A lysine projecting from a helix marked the binding site on the target, a protein adenylyltransferase from Methanotrichaceae (the sequence may be one domain of it). Around it lay a mostly helical surface of hydrophobic and charged side chains, against which a nanobody was modelled. All structures and outcomes here were computed, so each verdict reflects a prediction and no affinity was measured.

Target sequence: MGTEMTGSNKEEEGSLDEILYILSKNKPVLAERYKVKSLGVFGSQVRGEARRDSDVDILVEFEETPDLFRFMDLEDDLVALLRRRVDLVTKRALKGNIGKRILSEVVEV

Starting nanobody: QVQLQESGGGLVQAGGSLRLSCAASGSISSFYFMTWYRQAPGKQREWVATMTSDGRIWYASSVEGRFTLSRDNAKNTVYLQMNSLKPEDTAVYYCNLDRRYRDYWGQGTQVTVSS

Predicted structure:
Amino acid sequence: MGTEMTGSNKEEEGSLDEILYILSKNKPVLAERYKVKSLGVFGSQVRGEARRDSDVDILVEFEETPDLFRFMDLEDDLVALLRRRVDLVTKRALKGNIGKRILSEVVEV
Amino acid sequence: QVQLQESGGGLVQAGGSLRLSCAASGSISSFYFMTWYRQAPGKQREWVATMTSDGRIWYASSVEGRFTLSRDNAKNTVYLQMNSLKPEDTAVYYCNLDRRYRDYWGQGTQVTVSS
């Protein structure tokens, strides 16, 4: 009935908690610099399917829509904060059934 | 167990400068973030500046251009150079070292800027 977990390889719940902690602690920085209104984590991290090298899927909403360069700067800062690859998605970009699934699973920071 | 001690606060006239130090009892090279906060009487704590382990530095808009964050890994110390000080900068300044779920705080150092 399922695989016995060994050692450090099976602490992925701690990985989501770590991601949420880092984002929560730095939300004031991101709000000041990028006018971030809300942040959330979705995808494999929240479904418990993430591997150690999985990207972190982040859903963002802005008070003021940034240009492309500002958006890319935010993504770079998130990579630096998390020390992980980041796939940054705006709430405005969500569409259809895929968007509904993301909104249903997202864990807000 | 890392212990932090802030120093360098004091009374200064507007337009003056101070350098705050945050000395750690252990290595700072492995921290995720080093952050300065400040808190004036009757106000909520305010973010001032953050340095990441890879050397990125961010400043609050109220201090950008006037404050400079730096570190000396050999001395396990982070510095906040504060120039062109204003009465609005009056606060207790706190150093925070974040090391993967482990927050370490100093006791704070008072900065008072007279007009």

Residues were numbered sequentially along each chain, not by an antibody scheme. Initially, the nanobody's CDR3 met target Glu18, Tyr21 and Lys25, CDR1 lay against Ile22 and Leu81, CDR2 reached from Val29 to Asp77 and Arg83, and the framework touched Val29 and Glu32. Every replacement was made in the nanobody, and each variant was built on and compared with the incumbent, the best design so far.

Changing aspartate 103 to phenylalanine in CDR3 was predicted to be harmful. The aspartate had formed a salt bridge with target Lys25 and a hydrogen bond with Tyr21. A phenyl ring can do neither, which may explain why the variant had no reliable binding pose.

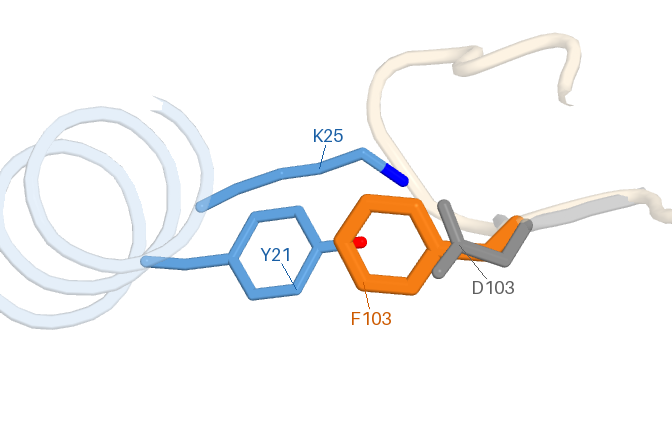
Aspartate 103 to phenylalanine near target Tyr21 and Lys25, overlaid on the earlier pose, with the old side chain gray, the new one orange and target residues blue. Here and below, any dashes link polar atoms that lie close in one sampled model; the text goes by what most predictions agree on, which may be fewer bonds.

A variant combining threonine 50 to tyrosine in CDR2 with tyrosine 101 to tryptophan in CDR3 ranked lower. Thr50 had only grazed target Asn26 and Val29, while Tyr101 had rested on Asp17, Glu18 and Tyr21 and hydrogen bonded to the Glu18 backbone. Either larger side chain might have crowded the interface, but the pose was too uncertain to tell.

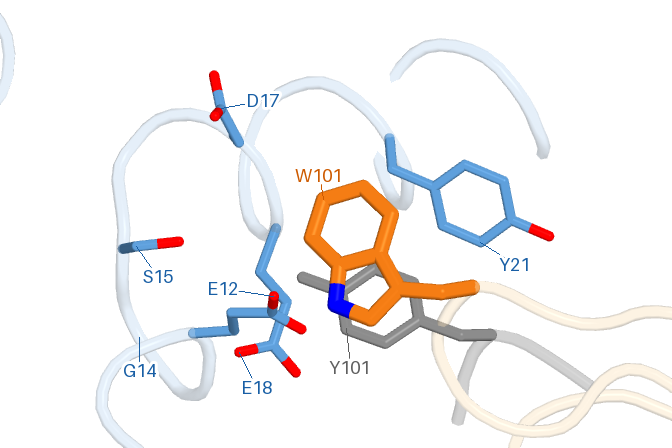
Tyrosine 101 to tryptophan near target Asp17, Glu18 and Tyr21.

Together, phenylalanine 33 to isoleucine, serine 53 to tryptophan and asparagine 96 to alanine were predicted to weaken binding. Phe33 in CDR1 had lain against target Ile22 and Leu81, Ser53 in CDR2 had hydrogen bonded to Arg83, and Asn96 in CDR3 to Lys25. No dependable pose emerged, and the loss could not be assigned to one replacement.

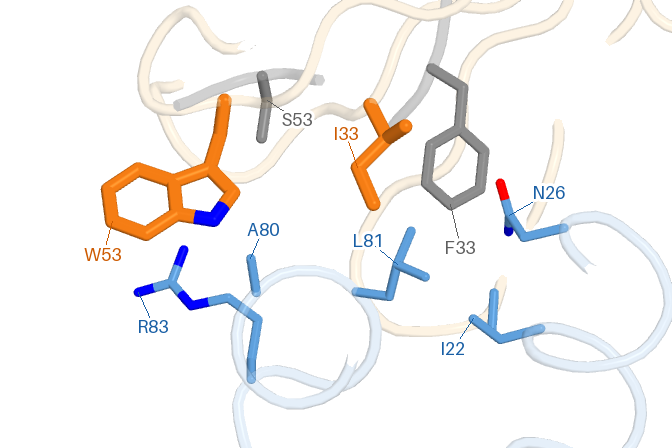
Phenylalanine 33 to isoleucine and serine 53 to tryptophan near target Ile22, Leu81 and Arg83.

Converting tyrosine 32 to phenylalanine in CDR1 left predicted binding essentially unchanged. The ring stayed on target Ile22 but gave up its hydrogen bond to Glu18 and its contact with Arg83. Nanobody Arg100 also lost its salt bridge to Glu18, while Phe33 gained contact with Lys25. The hydroxyl thus appeared dispensable, and the starting design remained the incumbent.

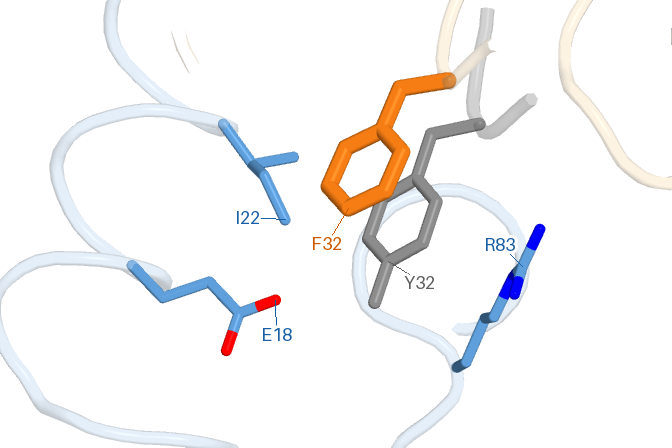
Tyrosine 32 to phenylalanine near target Glu18, Ile22 and Arg83.

Replacing the same residue, tyrosine 32, with tryptophan was predicted to boost binding. Like phenylalanine, it kept only the contact with target Ile22, so the contacts alone did not explain the gain. The broader indole may have covered that hydrophobic side chain better. This variant became the incumbent.

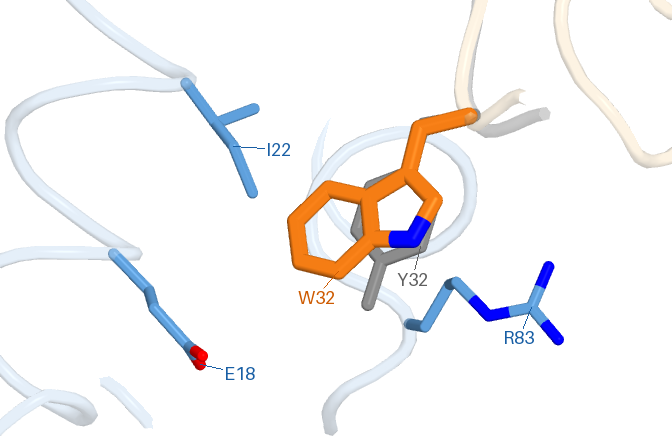
Tyrosine 32 to tryptophan near target Glu18, Ile22 and Arg83.

Predicted binding was reduced by arginine 56 to serine in CDR2. The arginine had paired with target Asp77 and leaned on Ala80, whereas serine merely brushed Ala80, probably being too short for this helix. Nanobody Tyr101 also lost contact with Glu18, and new framework contacts with Glu32 and Arg33 did not compensate.

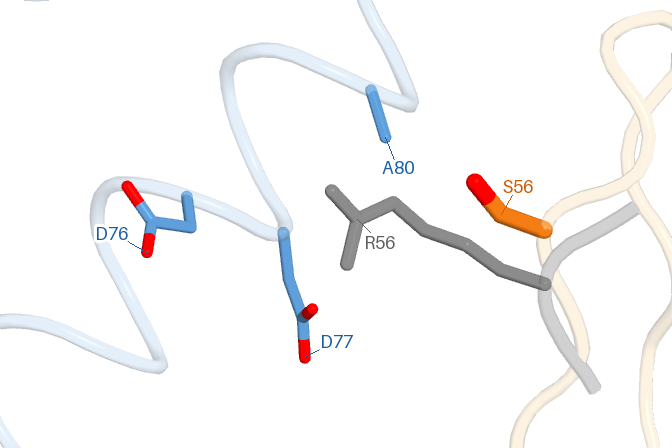
Arginine 56 to serine near target Asp76, Asp77 and Ala80.

The CDR2 pair threonine 52 to asparagine and arginine 56 to tyrosine ranked higher. Thr52 had scarcely reached target Leu81, but the Asn52 amide hydrogen bonded to the Ala80 backbone. Tyr56 gave up the Asp77 salt bridge and stayed against Ala80. The pose shifted, bringing nanobody Asp54 into a salt bridge with Arg83 and framework Trp47 against Pro28 and Arg33. Both replacements entered the incumbent, their contributions unresolved.

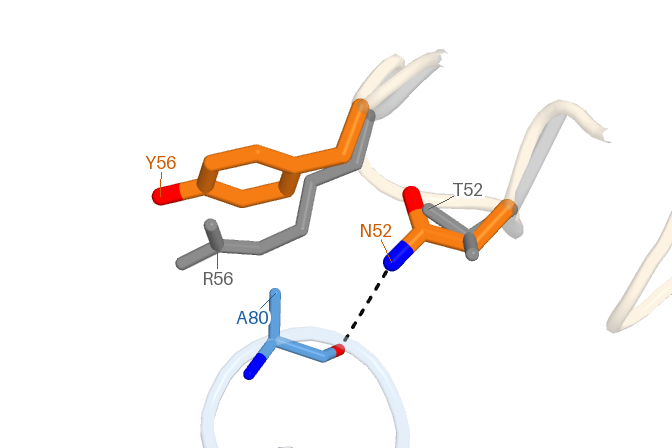
Threonine 52 to asparagine and arginine 56 to tyrosine near target Ala80, with the old binder overlaid on the new pose.

Tryptophan 32 to alanine with aspartate 54 to tyrosine was predicted to diminish binding sharply. In the incumbent, Trp32 now spanned target Glu18, Tyr21 and Ile22, and Asp54 paired with Arg83. The variant removed both the large ring and the complementary charge, and could not be placed with confidence.

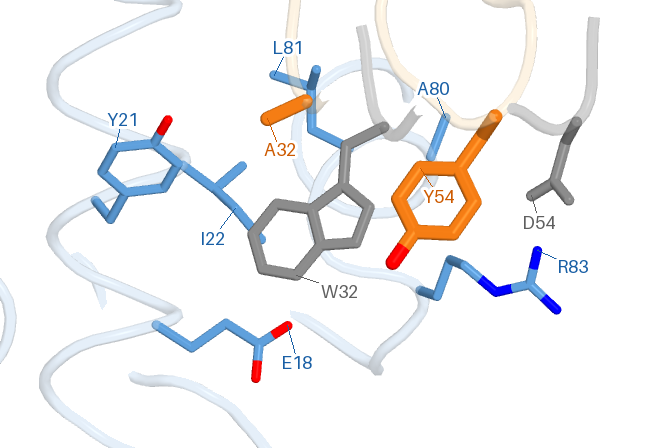
Tryptophan 32 to alanine and aspartate 54 to tyrosine near target Glu18, Tyr21, Ile22 and Arg83.

On its own, tryptophan 58 to valine in CDR2 ranked far lower. The indole had covered target Val29, Arg33, Asp77, Ala80 and Leu81 and hydrogen bonded to Asp77. Valine reached only Val29, suggesting that the position needed enough length to bridge the patch. Nanobody Tyr56 picked up Asp77, but framework contacts with Glu32 and Arg33 were lost.

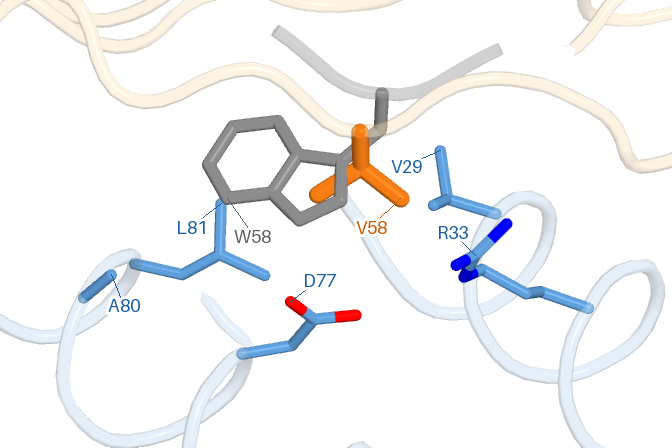
Tryptophan 58 to valine near target Val29, Arg33, Asp77, Ala80 and Leu81.

Reverting tryptophan 32 to tyrosine was predicted to be harmful. Tyrosine recovered its hydrogen bond to target Glu18 but lacked the indole's packing across Glu18, Tyr21 and Ile22. Broad coverage seemed to matter more here than that polar bond.

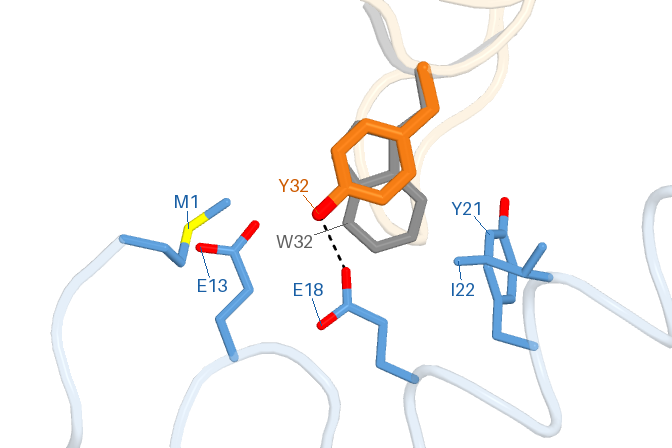
Tryptophan 32 to tyrosine near target Glu18, Tyr21 and Ile22.

Predicted binding was greatly reduced when phenylalanine 33 to lysine, asparagine 52 to serine and tyrosine 101 to asparagine were combined. Phe33 had sat against target Ile22, Asn26 and Leu81, Asn52 had bonded to the Ala80 backbone, and Tyr101 had rested on Tyr21. No credible pose remained. A charge on a largely hydrophobic patch was one plausible cause, though it was not tested alone.

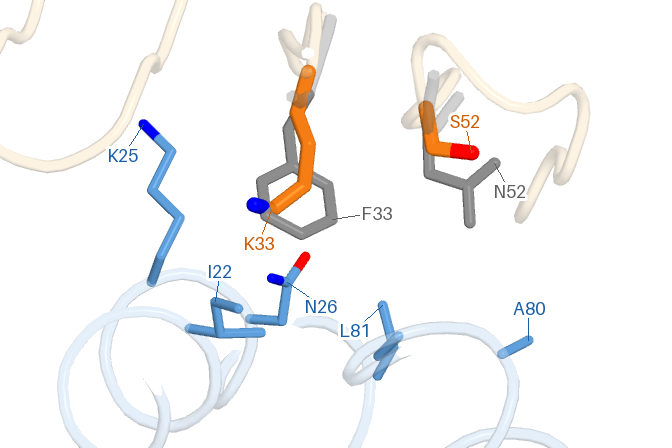
Phenylalanine 33 to lysine and asparagine 52 to serine near target Ile22, Asn26, Ala80 and Leu81, overlaid on the earlier pose.

Tyrosine 56 to glycine together with tyrosine 101 to lysine was predicted to weaken binding severely. The rings had lain on target Ala80 and Tyr21, respectively, on different helical stretches of the site. Removing both may have cost too much packing, and the pose became indeterminate.

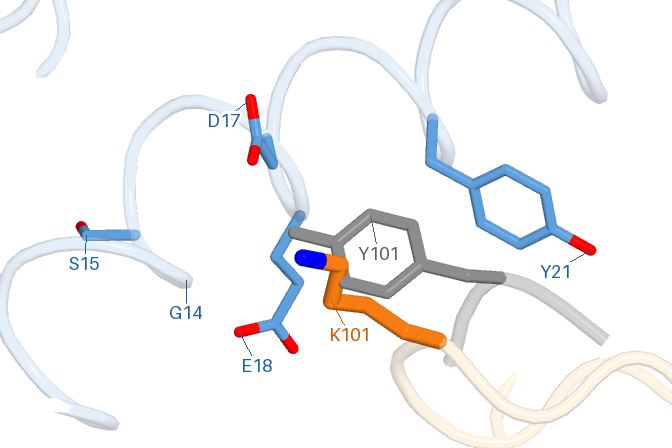
Tyrosine 101 to lysine near target Asp17, Glu18 and Tyr21.

With isoleucine 57 to threonine and tryptophan 58 to methionine in CDR2, plus arginine 102 to glutamate in CDR3, predicted binding was improved. Position 57 had no stable target contact before or after, and position 102 lost only a marginal one with Tyr21. The long, flexible Met58 still bridged target Val29, Asp77 and Leu81, though it relinquished Arg33, Ala80 and the hydrogen bond to Asp77. Nanobody Tyr56 now bonded to Asp77, while Trp47 left Pro28. No replacement could be credited individually, and all three passed into the incumbent.

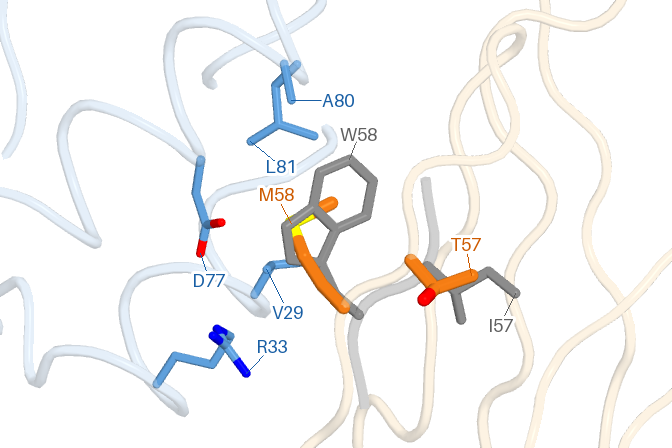
Tryptophan 58 to methionine and isoleucine 57 to threonine near target Val29, Asp77 and Leu81.

A variant carrying phenylalanine 33 to aspartate, tyrosine 59 to histidine and aspartate 103 to serine ranked far lower. It put a charge where Phe33 had met target Ile22, Asn26 and Leu81, removed the salt bridge to Lys25, and altered a CDR2 residue whose backbone had bonded to Arg33. With no trustworthy pose, these effects could not be separated.

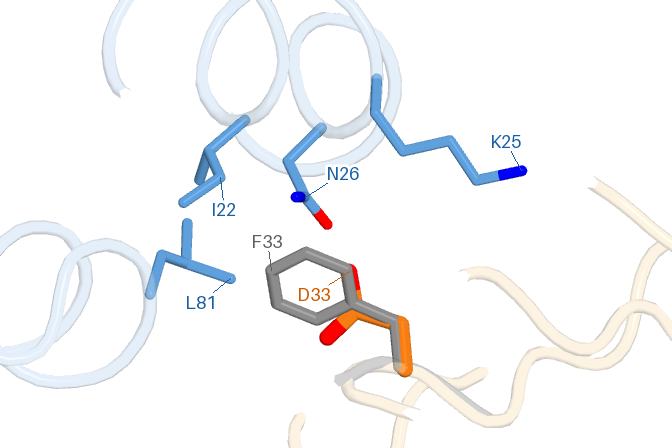
Phenylalanine 33 to aspartate near target Ile22, Lys25, Asn26 and Leu81, overlaid on the earlier pose.

Methionine 58 to tyrosine was predicted to be very harmful. Methionine had fitted among target Val29, Asp77 and Leu81, whereas the tyrosine variant found no convincing pose. Bulk alone was an unlikely cause, since tryptophan had been accommodated earlier. The ring's shape or its hydroxyl may have suited the patch poorly.

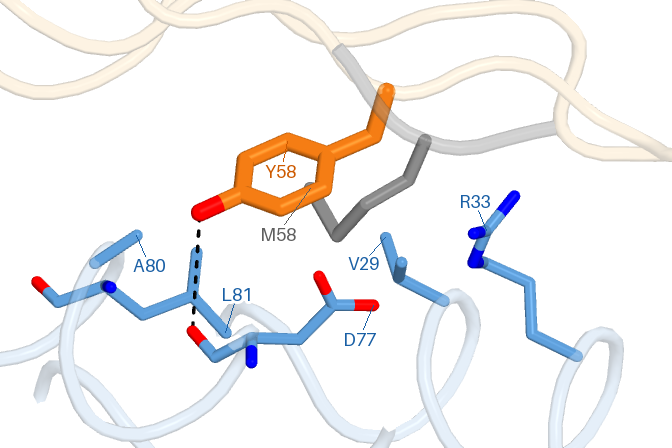
Methionine 58 to tyrosine near target Val29, Asp77 and Leu81.

The set tryptophan 32 to histidine, asparagine 96 to glutamine and aspartate 98 to methionine was predicted to diminish binding greatly. Asn96 had hydrogen bonded to target Lys25, and its CDR3 neighbor Asp98 had bonded to Tyr21 and lain against Lys25. In a shifted pose, Gln96 only skimmed Val29, Met98 met Asn26 and Val29, and His32 sat at Asp77 and Leu81, away from the Ile22 patch. Nanobody Phe33, Asn52 and Ser53 lost their respective holds on Leu81, Ala80 and Arg83. The replaced residues may jointly have set the nanobody's orientation.

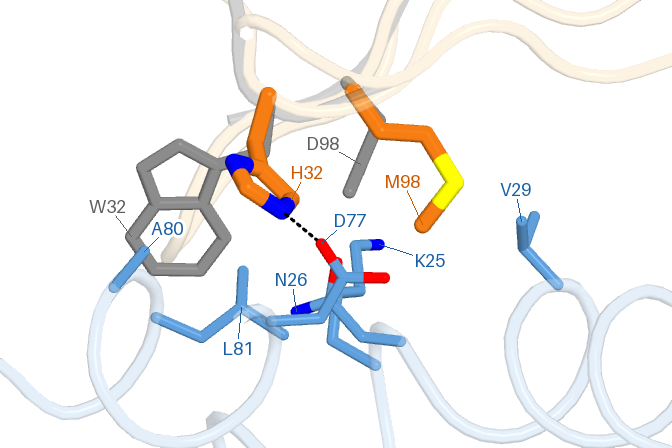
Tryptophan 32 to histidine and aspartate 98 to methionine near target Asn26, Val29, Asp77 and Leu81, with the old binder overlaid on the new pose.

Tyrosine 56 to lysine ranked lower. Tyrosine had both hydrogen bonded to and packed against target Asp77, as well as Ala80. Lysine made a salt bridge with Asp77 and kept Ala80, but an exposed ion pair was apparently worth less than the ring and its hydroxyl.

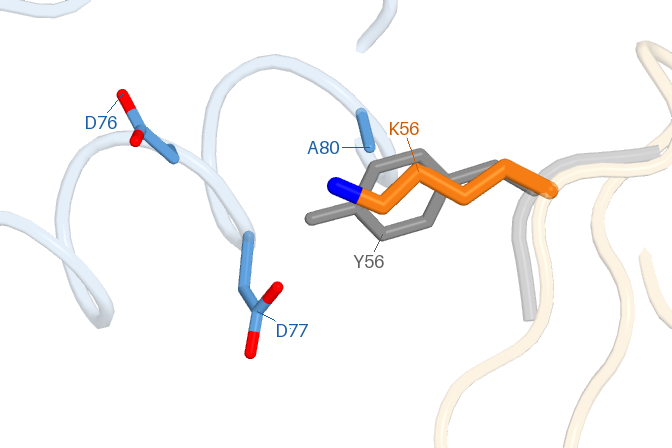
Tyrosine 56 to lysine near target Asp76, Asp77 and Ala80.

The best design overall carried Trp32, Asn52, Tyr56, Thr57, Met58 and Glu102. It ranked far higher than the starting nanobody, and its interface was predicted with confidence.

Final nanobody: QVQLQESGGGLVQAGGSLRLSCAASGSISSFWFMTWYRQAPGKQREWVATMNSDGYTMYASSVEGRFTLSRDNAKNTVYLQMNSLKPEDTAVYYCNLDRRYEDYWGQGTQVTVSS

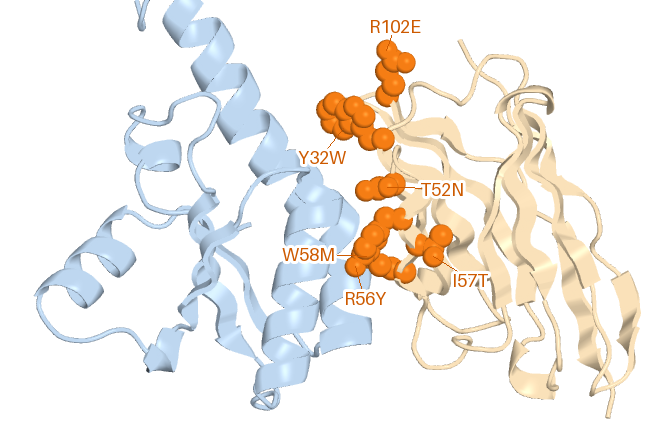
The final complex, with the target pale blue, the binder pale orange and side chains that differ from the start as orange spheres.

The predictions favored broad hydrophobic coverage flanked by matched polar groups. At nanobody position 32, tryptophan best covered target Glu18, Tyr21 and Ile22, with Phe33 alongside on Ile22 and Leu81. Position 58 favored a long nonpolar side chain, methionine or tryptophan, bridging Val29 and Leu81. Position 56 favored tyrosine against Asp77 and Ala80, and position 103 an acid facing Lys25.

The best model also kept nanobody Asn96 and Asp98 at target Lys25, Tyr101 on Tyr21, Asn52 at the Ala80 backbone, and Ser53 and Asp54 at Arg83, although these were varied only in combinations. Arg100 paired with target Glu18, and framework Trp47, Ala60, Ser61 and Glu64 held Val29, Glu32 and Arg33 between them, all without being tested. The predictions argued against valine or tyrosine at 58, serine or lysine at 56, phenylalanine at 103 and, less directly, a charge at 33.